How does a protein grip a surface that is mostly beta strand, with acidic, basic and hydroxyl-bearing side chains scattered among small hydrophobic patches? It has to cover the greasy spots while giving a partner to each polar group it takes out of water. That is the problem posed by this site on a polyketide cyclase/dehydrase/lipid transport protein from Actinomycetes.

The target sequence, which may be one domain of the protein: MRSVVVCGPRGDEDVWDRYVRPARWPEWSPQIRSVDYPAETLAASTSGIVHGPAGLRVEFEVLDVVEQAAVRSWSWSVSAAGLRMHLRHTVEAAGTGTKTGLTVSGFAPAVLGYLPIARLALHRLVS

The starting binder, an antibody Fv: VH: QVQLTESGPGLVAPSQSLSITCTVSGFSLTDYGVHWVRQPPGKGLEWLVVINYNGKAKYNSALKSRLSISKDNSKSQVFLKMNSLQTDDTAMYYCARLSFDGYWGQGTTLTVSS VL: DIELTQSPATLSVTPGDSVSLSCRASQSVVFMLHWYQQKSHESPRLLIKYIDELLSGIPSRFSGSGSGTDFTLSINSVETEDFGMYFCQQRAQLPWTFGGGTKLEIK

This is the structural model for those sequences.
């Protein structure tokens, strides 16, 4: 299990909105071209498909969304090339900006390979 | 290869409690959630509950007051408990792994009768 | 809860016929619609996920189509092994719900 924390100037309400609206994921995550998802905002026990460059297709399952707390969070599981990862995101205010956390677990080589990509995406998320 | 196997009491009197066990192999309960689904005789399927890889559960709200789910990761077992059984709880009970797929156990029949 | 209504309740066909089974949702499930086969005394078997994606090992005579609220499972040239119950399922929101089923039987 590995963790990343990134801070930035973007307000926490907009960061949360960017997280919980899958249609907004391409705005901050450059490896995401589009997302097929059945709703405007994330809800527990729903599924979707991320489409990336070169026809990359990643299935995901939303496990939990906790919005009514001082630290908001959501978690999901993804399947990439038959390898599973479990991700938990947190959002909290940091002055006028945001502190966001990510915890990733699953198949260790996949987790380690993902962390640099995740760090870049989180930096963009909060900028 | 993925397998799920249910075991339960078969026949239970009304007002008593059901306990059924799902034993899994070919995958880890720390990687996948397990669902319970029931099917009354000659009828359709009803989703009951899931216990996720991290031990958190989501319940069908219609049955939430009577259901509880737990697991033992080291024994590869998932446990379903249902209280206050009535005759309309008579059904085949399945455990299943449904994250992006559909692996089902063979099911175990519960009959609720005097 | 999202209600799924399947029609017809029963289809009686001869092997070699082609059939279409309907599933209608009470509200949009977008693309979160899956199809199961259940033969007598067996567990459900997932055939198709996300409307039209066949699972590995499912014969190509099965296909799915539709969007939003109206979905169809098609079987081209029914074989004797295809007789049984067919259920649609939505995974767009909890509780996950299933249709009442269509029985495909030999006639």
């Amino acid at each position: 299990m590995r963790s990343v924390v990134v801070c930035g100037p973007r307000g926490d309400e907009d960061v949360w909105d960017r997280y919980v609206r899958p249609a907004r994921w391409p705005e901050w995550s450059p490896q995401i071209r589009s997302v097929d998802y059945p709703a405007e905002t994330l809800a527990a026990s729903t599924s979707g498909i991320v489409h990336g460059p070169a026809g990359l297709r990643v299935e995901f399952e939303v496990l939990d969304v906790v919005e009514q707390a001082a630290v908001r969070s959501w978690s999901w599981s993804v399947s990439a090339a038959g390898l599973r990862m479990h991700l938990r995101h947190t959002v909290e205010a940091a002055g006028t900006g945001t502190k966001t956390g990510l915890t990733v677990s699953g198949f260790a080589p996949a987790v380690l390979g993902y962390l640099p990509i995740a760090r870049l995406a989180l930096h963009r998320l909060v900028s | 290869q993925v397998q799920l196997t249910e075991s339960g009491p078969g026949l239970v009197a009304p007002s008593q409690s059901l306990s059924i066990t799902c034993t899994v192999s070919g995958f880890s309960l720390t990687d996948y959630g397990v669902h319970w689904v029931r099917q009354p005789p000659g009828k359709g399927l009803e989703w009951l509950v899931v216990i996720n890889y991290n031990g958190k559960a989501k319940y069908n709200s219609a049955l939430k007051s009577r259901l509880s789910i737990s697991k033992d990761n080291s024994k590869s077992q998932v446990f379903l408990k249902m209280n206050s059984l009535q005759t309309d709880d008579t059904a085949m009970y399945y455990c299943a792994r449904l994250s992006f797929d559909g692996y089902w156990g063979q099911g175990t029949t519960l009959t609720v009768s005097s | 809860d999202i209600e799924l209504t399947q029609s017809p309740a029963t289809l009686s066909v001869t092997p070699g016929d082609s059939v279409s089974l309907s599933c209608r949702a009470s509200q949009s499930v977008v693309f979160m619609l899956h199809w199961y086969q259940q033969k007598s005394h067996e567990s459900p078997r997932l055939l198709i996920k996300y409307i039209d994606e066949l699972l590995s090992g499912i014969p190509s005579r099965f296909s799915g189509s539709g969007s939003g609220t109206d979905f169809t499972l098609s079987i081209n040239s029914v074989e004797t092994e295809d007789f049984g119950m067919y259920f649609c399922q939505q995974r767009a929101q909890l509780p996950w719900t299933f249709g009442g089923g269509t029985k495909l039987e030999i006639k």

All structures and binding effects here are computed, not measured, and may be mistaken. Binder residues are labelled VH or VL and numbered sequentially along each chain, not by an antibody scheme. Each mutant is made from, and compared with, the best design so far, called the baseline.

## Tyrosine at VH 100

If VH p.Phe100Tyr goes into the binder, is the complex with the target more or less stable?

Result: Much less stable, by prediction. The baseline is unchanged.

VH Phe100, in CDR-H3, lies against target Glu59, Phe60, Glu61 and Ser79. Tyrosine adds only a hydroxyl, yet the mutant cannot be placed on the target with confidence, so its contacts are unknown. Perhaps the ring sits too snugly to admit an extra polar group.

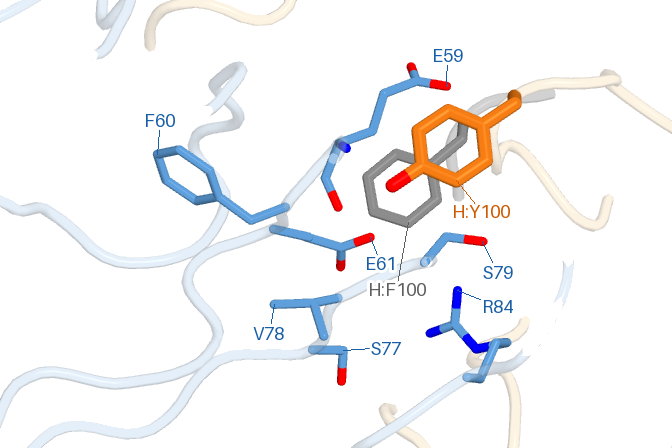
VH p.Phe100Tyr laid onto the earlier design's pose near target Glu59, Phe60, Glu61 and Ser79, with the old side chain gray, the new one orange and target residues blue. Only one of the repeated predictions is pictured each time, with dashes for its possible hydrogen bonds; the discussion ignores those that don't recur across predictions.

## Lysine at VH 100

Is the VH p.Phe100Lys mutant preferred over the baseline for engaging the target?

Result: No, the baseline is predicted to bind far better, and it stays.

A positive charge might seem a natural partner for target Glu59 and Glu61, but again no reliable pose emerges. Together, the two mutants suggest that this spot needs a flat, nonpolar ring. Even glutamates offer hydrocarbon stems for such a ring to rest on.

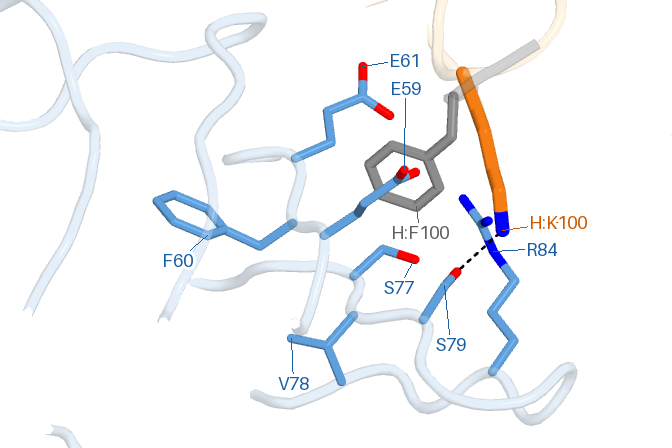
VH p.Phe100Lys with target Glu59, Phe60, Glu61 and Ser79.

## Threonine at VL 30

How does VL p.Val30Thr fare against the target, compared with the baseline?

Result: It fares about equally in the prediction, and is not kept.

VL Val30, in CDR-L1, touches target Pro38 in a loop, and threonine does the same. The two side chains share a branched shape, so swapping a methyl for a hydroxyl apparently costs little here.

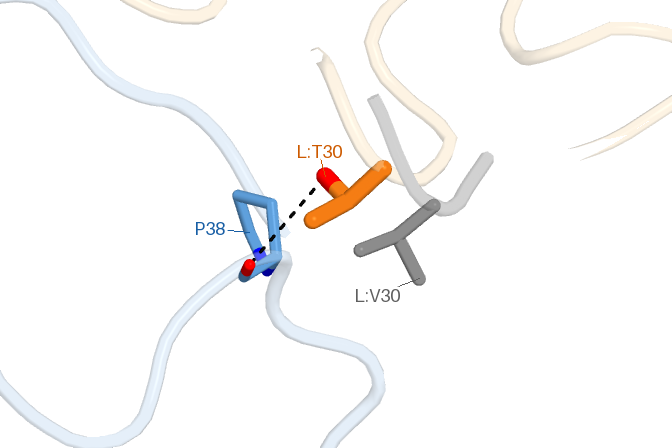
VL p.Val30Thr with target Pro38.

## Aspartate at VL 53

Does the VL p.Glu53Asp mutant bind the target more tightly than the baseline does?

Result: No, it is expected to bind about as tightly. Glutamate stays.

VL Glu53, in CDR-L2, forms a salt bridge with target Arg57 but sits near the like charge of target Glu59. The shorter aspartate keeps the bridge and escapes that neighbour. Meanwhile, VL Tyr50 loses its hydrogen bond to Glu59, and VH Phe100 picks up target Val78. These gains and losses may simply cancel.

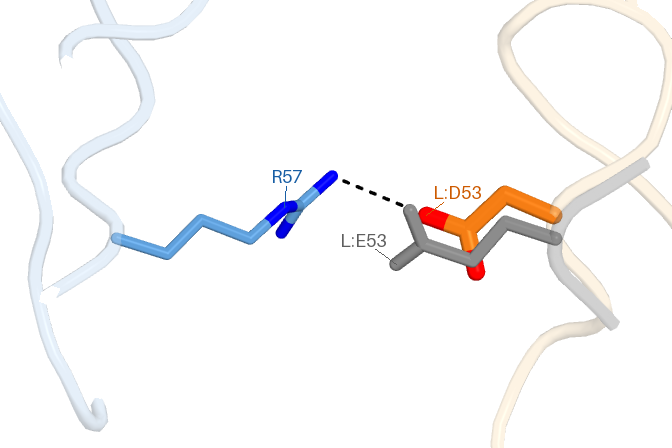
VL p.Glu53Asp with target Arg57.

## Leucine at VL 50

So if we introduce VL p.Tyr50Leu, does binding go down?

Result: Yes, predicted binding drops, and the baseline stands.

VL Tyr50 does double duty in CDR-L2, covering target Ile49 and hydrogen bonding to target Glu59. Leucine leans on Glu59, but it has no hydroxyl and leaves Ile49 behind. VL Phe31 also slips off target Tyr37, while VH Phe100 gains target Ser77 and Val78. The mixed surface here seems to suit a side chain that is both aromatic and polar.

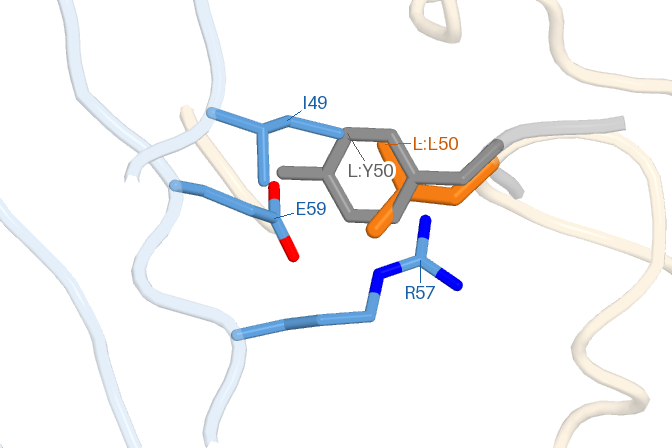
VL p.Tyr50Leu with target Ile49, Arg57 and Glu59, the old binder laid onto the new pose.

## Glutamine at VH 53

With VH p.Tyr53Gln in the binder, is the complex more or less stable?

Result: More stable, as modelled. This mutant becomes the baseline.

VH Tyr53, in CDR-H2, rests against target Leu63 and His86. Glutamine keeps only the Leu63 contact, but its neighbours form new hydrogen bonds: VH Tyr32 to target Arg84, VH Asn52 to the backbone of Leu63, and VH Asn54 to target Ser75. VH Lys58 gives up its salt bridge with target Asp64. A plausible reading is that the slimmer side chain lets the surrounding polar groups settle against the strands.

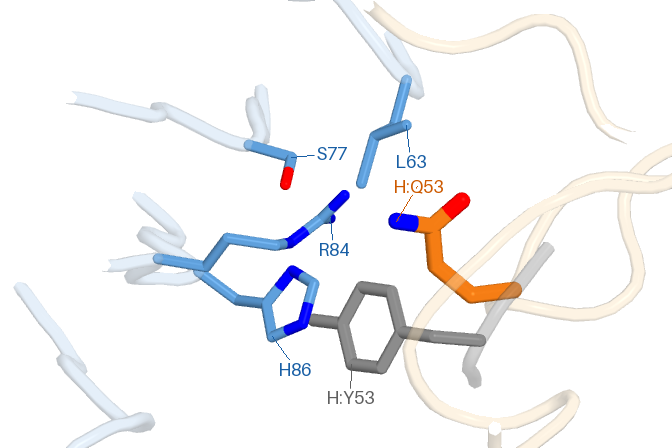
VH p.Tyr53Gln with target Leu63, Ser77, Arg84 and His86.

## Glutamate at VH 31

Would VH p.Asp31Glu be preferred over the baseline for engaging the target?

Result: No; neither is predicted to bind appreciably better, so aspartate remains.

VH Asp31, in CDR-H1, hydrogen bonds to target Arg84 through the backbone. Glutamate only grazes that arginine, and VH Lys56 loses its contact with target Asp64. The longer acid gains no salt bridge, and the contacts it costs appear to matter little.

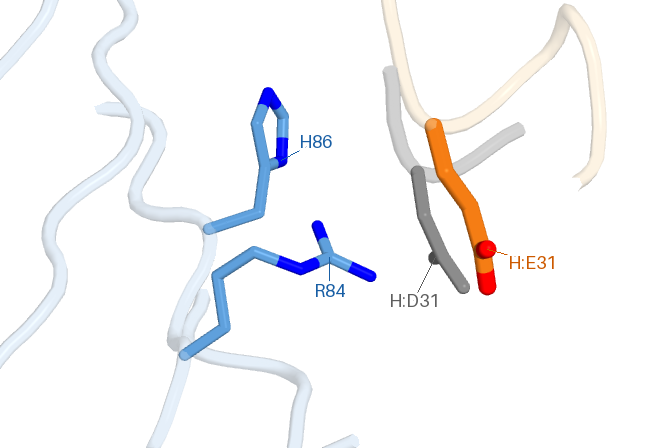
VH p.Asp31Glu with target Arg84 and His86.

## Histidine at VL 96

How does VL p.Trp96His compare with the baseline against the target?

Result: It is predicted to fare worse, and is set aside.

In CDR-L3, both tryptophan and histidine only brush target Ser45. Elsewhere, VL Met32 gains target Gly48 and VL Phe31 loses target Tyr37. These shifts do not clearly explain the result. This part of CDR-L3 commonly lies between VH and VL, so the large ring may support the binding surface from within.

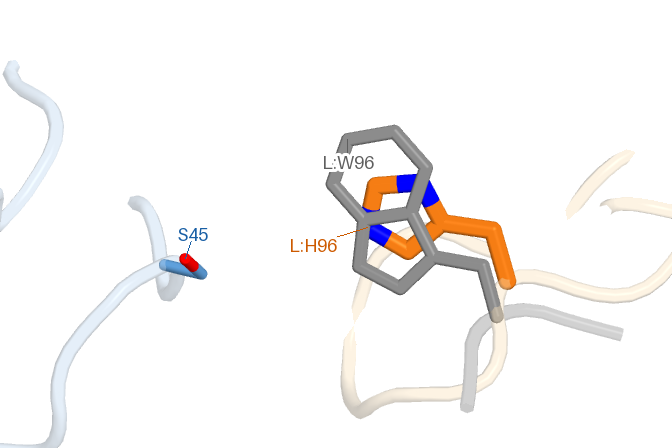
VL p.Trp96His with target Ser45.

## Asparagine at VH 33

Does VH p.Gly33Asn bind more tightly than the baseline?

Result: Yes, more tightly, according to the prediction. It is carried forward as the new baseline.

VH Gly33, in CDR-H1, has no side chain and makes no lasting contact with the target. Asparagine reaches out to hydrogen bond with target Glu61, which VH Ser99 already engages in the starting design. A carboxylate can accept several hydrogen bonds, so the benefit probably comes from giving it another donor at no cost to other contacts.

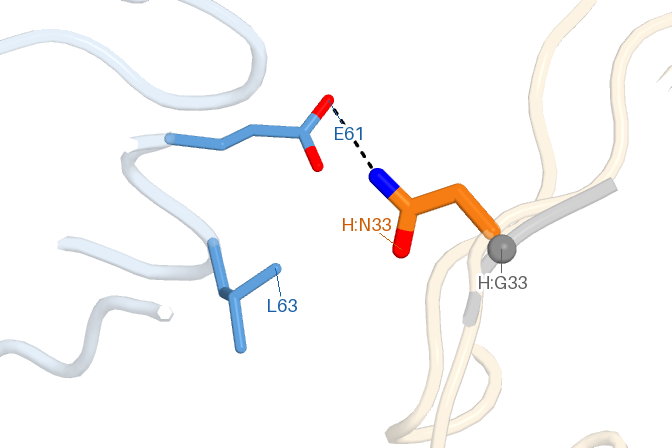
VH p.Gly33Asn with target Glu61 and Leu63.

## Lysine at VL 30

If we introduce VL p.Val30Lys, does binding go down?

Result: Yes, computed binding falls. Valine stays.

Lysine still touches target Pro38, but finds no salt bridge. Across the interface, hydrogen bonds disappear between VH Asp31 and target Arg84, VH Asn52 and target Asp64, and VH Gln53 and target Ser77. Since threonine is tolerated here, the trouble may be length or charge, perhaps nudging the whole Fv out of position.

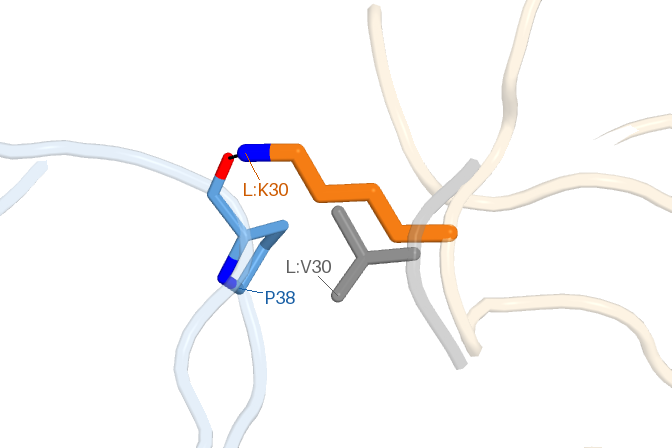
VL p.Val30Lys with target Pro38.

## Glycine at VL 92

If VL p.Ala92Gly goes into the binder, is the complex more or less stable?

Result: Less stable in the model, so the baseline holds.

VL Ala92, in CDR-L3, makes only glancing contact with target Pro38, as does glycine. The contacts offer no explanation. Glycine does make a backbone more flexible, which could raise the cost of holding this loop in its bound shape.

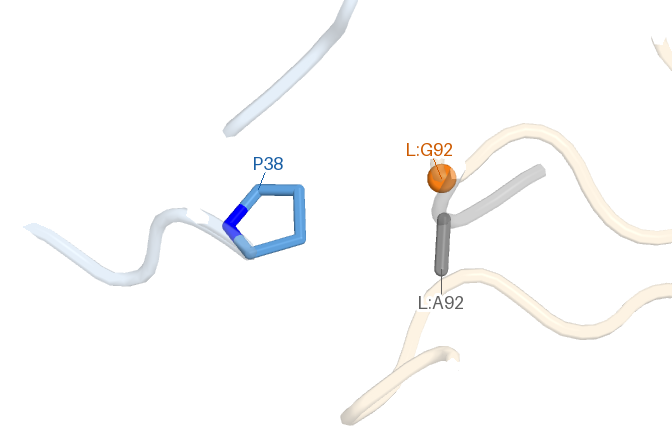
VL p.Ala92Gly with target Pro38.

## Tyrosine at VH 58

Is VH p.Lys58Tyr preferred over the baseline for engaging the target?

Result: Yes, it is predicted to bind better, and it takes over as the baseline.

Having lost its salt bridge earlier, VH Lys58 in CDR-H2 hardly reaches target Ala44 and Ser45. Tyrosine lies against Ala44 and hydrogen bonds to target Asp64. VH Asn54 also gains a hydrogen bond to target His86, although VH Phe100 loses touch with target Arg84. A rigid ring tipped with a hydroxyl seems to serve this spot better than a flexible, unpaired charge.

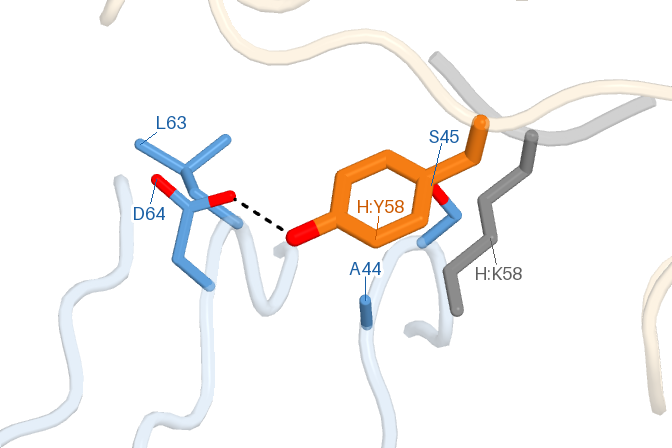
VH p.Lys58Tyr with target Ala44, Ser45, Leu63 and Asp64.

## Arginine at VH 54

How does VH p.Asn54Arg fare against the target next to the baseline?

Result: It fares far worse in the prediction, and is dropped.

VH Asn54, in CDR-H2, hydrogen bonds to target Asp64, Ser75 and His86. Arginine trades this network for a salt bridge with Asp64, and brings its charge close to target Arg88. VH Lys56 also loses Asp64, while VH Asn52 gains a bond to the backbone of target Leu63. The salt bridge probably cannot repay both the lost network and the repulsion.

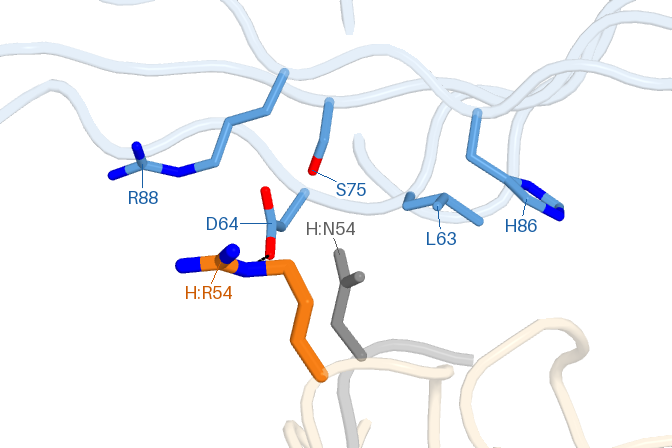
VH p.Asn54Arg with target Asp64, Ser75, His86 and Arg88.

## Isoleucine at VH 58

Does the VH p.Tyr58Ile mutant hold the target more tightly than the baseline does?

Result: No, it is expected to bind much less tightly. Tyrosine stays.

Isoleucine keeps the contact with target Ala44 but cannot hydrogen bond to target Asp64. VH Asn54 loses its bond to target His86, and VH Lys56 comes away from Asp64. New contacts, from VH Asp31 to His86 and from VH Phe100 to target Ser77 and Val78, do not compensate. Covering Ala44 alone appears insufficient, which points to tyrosine's reach and hydroxyl.

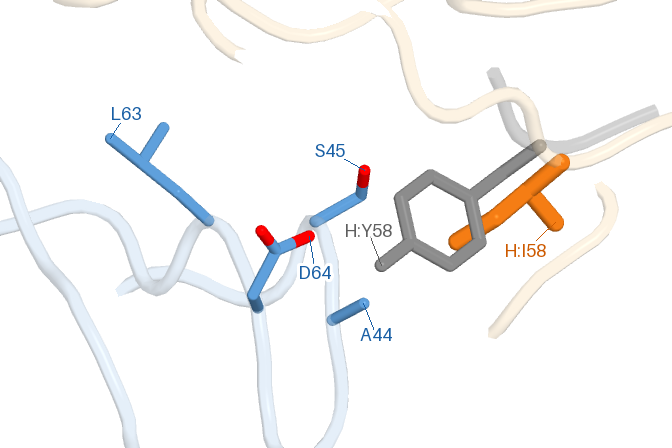
VH p.Tyr58Ile with target Ala44, Ser45, Leu63 and Asp64.

## Tyrosine at VH 52

So if VH p.Asn52Tyr is introduced, does binding go down?

Result: Yes, predicted binding drops sharply, and the baseline is retained.

VH Asn52, in CDR-H2, touches target Leu63 and hydrogen bonds to target Asp64. Tyrosine keeps Leu63 and engages target Ser45, bonding to both its backbone and side chain, while VH Phe100 gains target Ser77. However, the Asp64 bond goes, as do those from VH Gln53 to Ser77 and from VH Asn54 to target Ser75 and His86. The bulky ring seems to win its own contacts at its neighbours' expense.

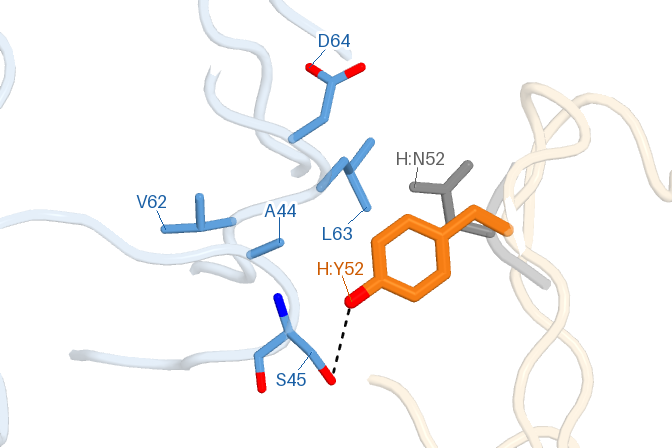
VH p.Asn52Tyr with target Ala44, Ser45, Leu63 and Asp64.

## What the target asks of a binder

The best design carries VH p.Gly33Asn/p.Tyr53Gln/p.Lys58Tyr, with VL unchanged. It is predicted to bind far better than the start, and its interface is modelled with confidence.

Its sequences: VH: QVQLTESGPGLVAPSQSLSITCTVSGFSLTDYNVHWVRQPPGKGLEWLVVINQNGKAYYNSALKSRLSISKDNSKSQVFLKMNSLQTDDTAMYYCARLSFDGYWGQGTTLTVSS VL: DIELTQSPATLSVTPGDSVSLSCRASQSVVFMLHWYQQKSHESPRLLIKYIDELLSGIPSRFSGSGSGTDFTLSINSVETEDFGMYFCQQRAQLPWTFGGGTKLEIK

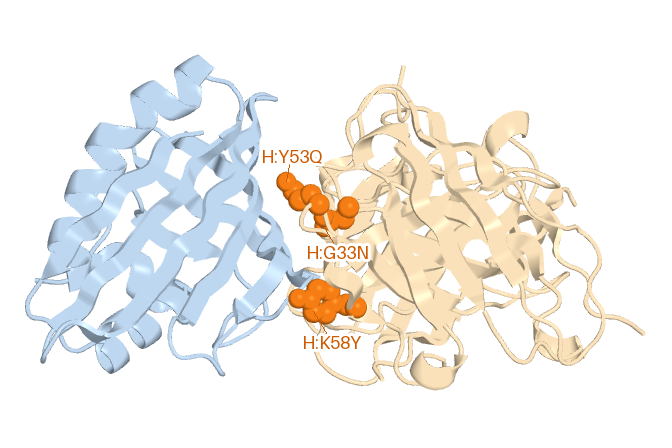
The whole final complex, with the target pale blue, the binder pale orange and the side chains that differ from the start as orange spheres.

The predictions favor phenylalanine at VH 100, over target Glu59 to Glu61, with neutral hydrogen-bond donors at VH 33 and VH 99 meeting Glu61. In CDR-H2 they favor slim amides at VH 52, 53 and 54, which cover target Leu63 and bond to Asp64, Ser75, Ser77 and His86. Tyrosine suits VH 58 and VL 50, where it can cover a nonpolar residue and bond to an acid at once.

Around this core, VH Tyr32 meets target Arg84, and VL Phe31 and Met32 cover the target surface around Tyr37 and Pro38. VL Lys49 pairs with target Glu59, and either acid at VL 53 pairs with target Arg57. A compact branched residue suits VL 30, and either acid serves at VH 31.

The predictions argue against adding a hydroxyl or charge at VH 100, placing long cations at VH 54 or VL 30, putting bulky rings at VH 52 or 53, and replacing the tyrosines at VH 58 and VL 50 with aliphatic residues. They also discourage shrinking VL Ala92 or Trp96, little as these touch the target. Acidic as much of this site is, the modelled gains come with well-placed neutral hydrogen bonds rather than added positive charge.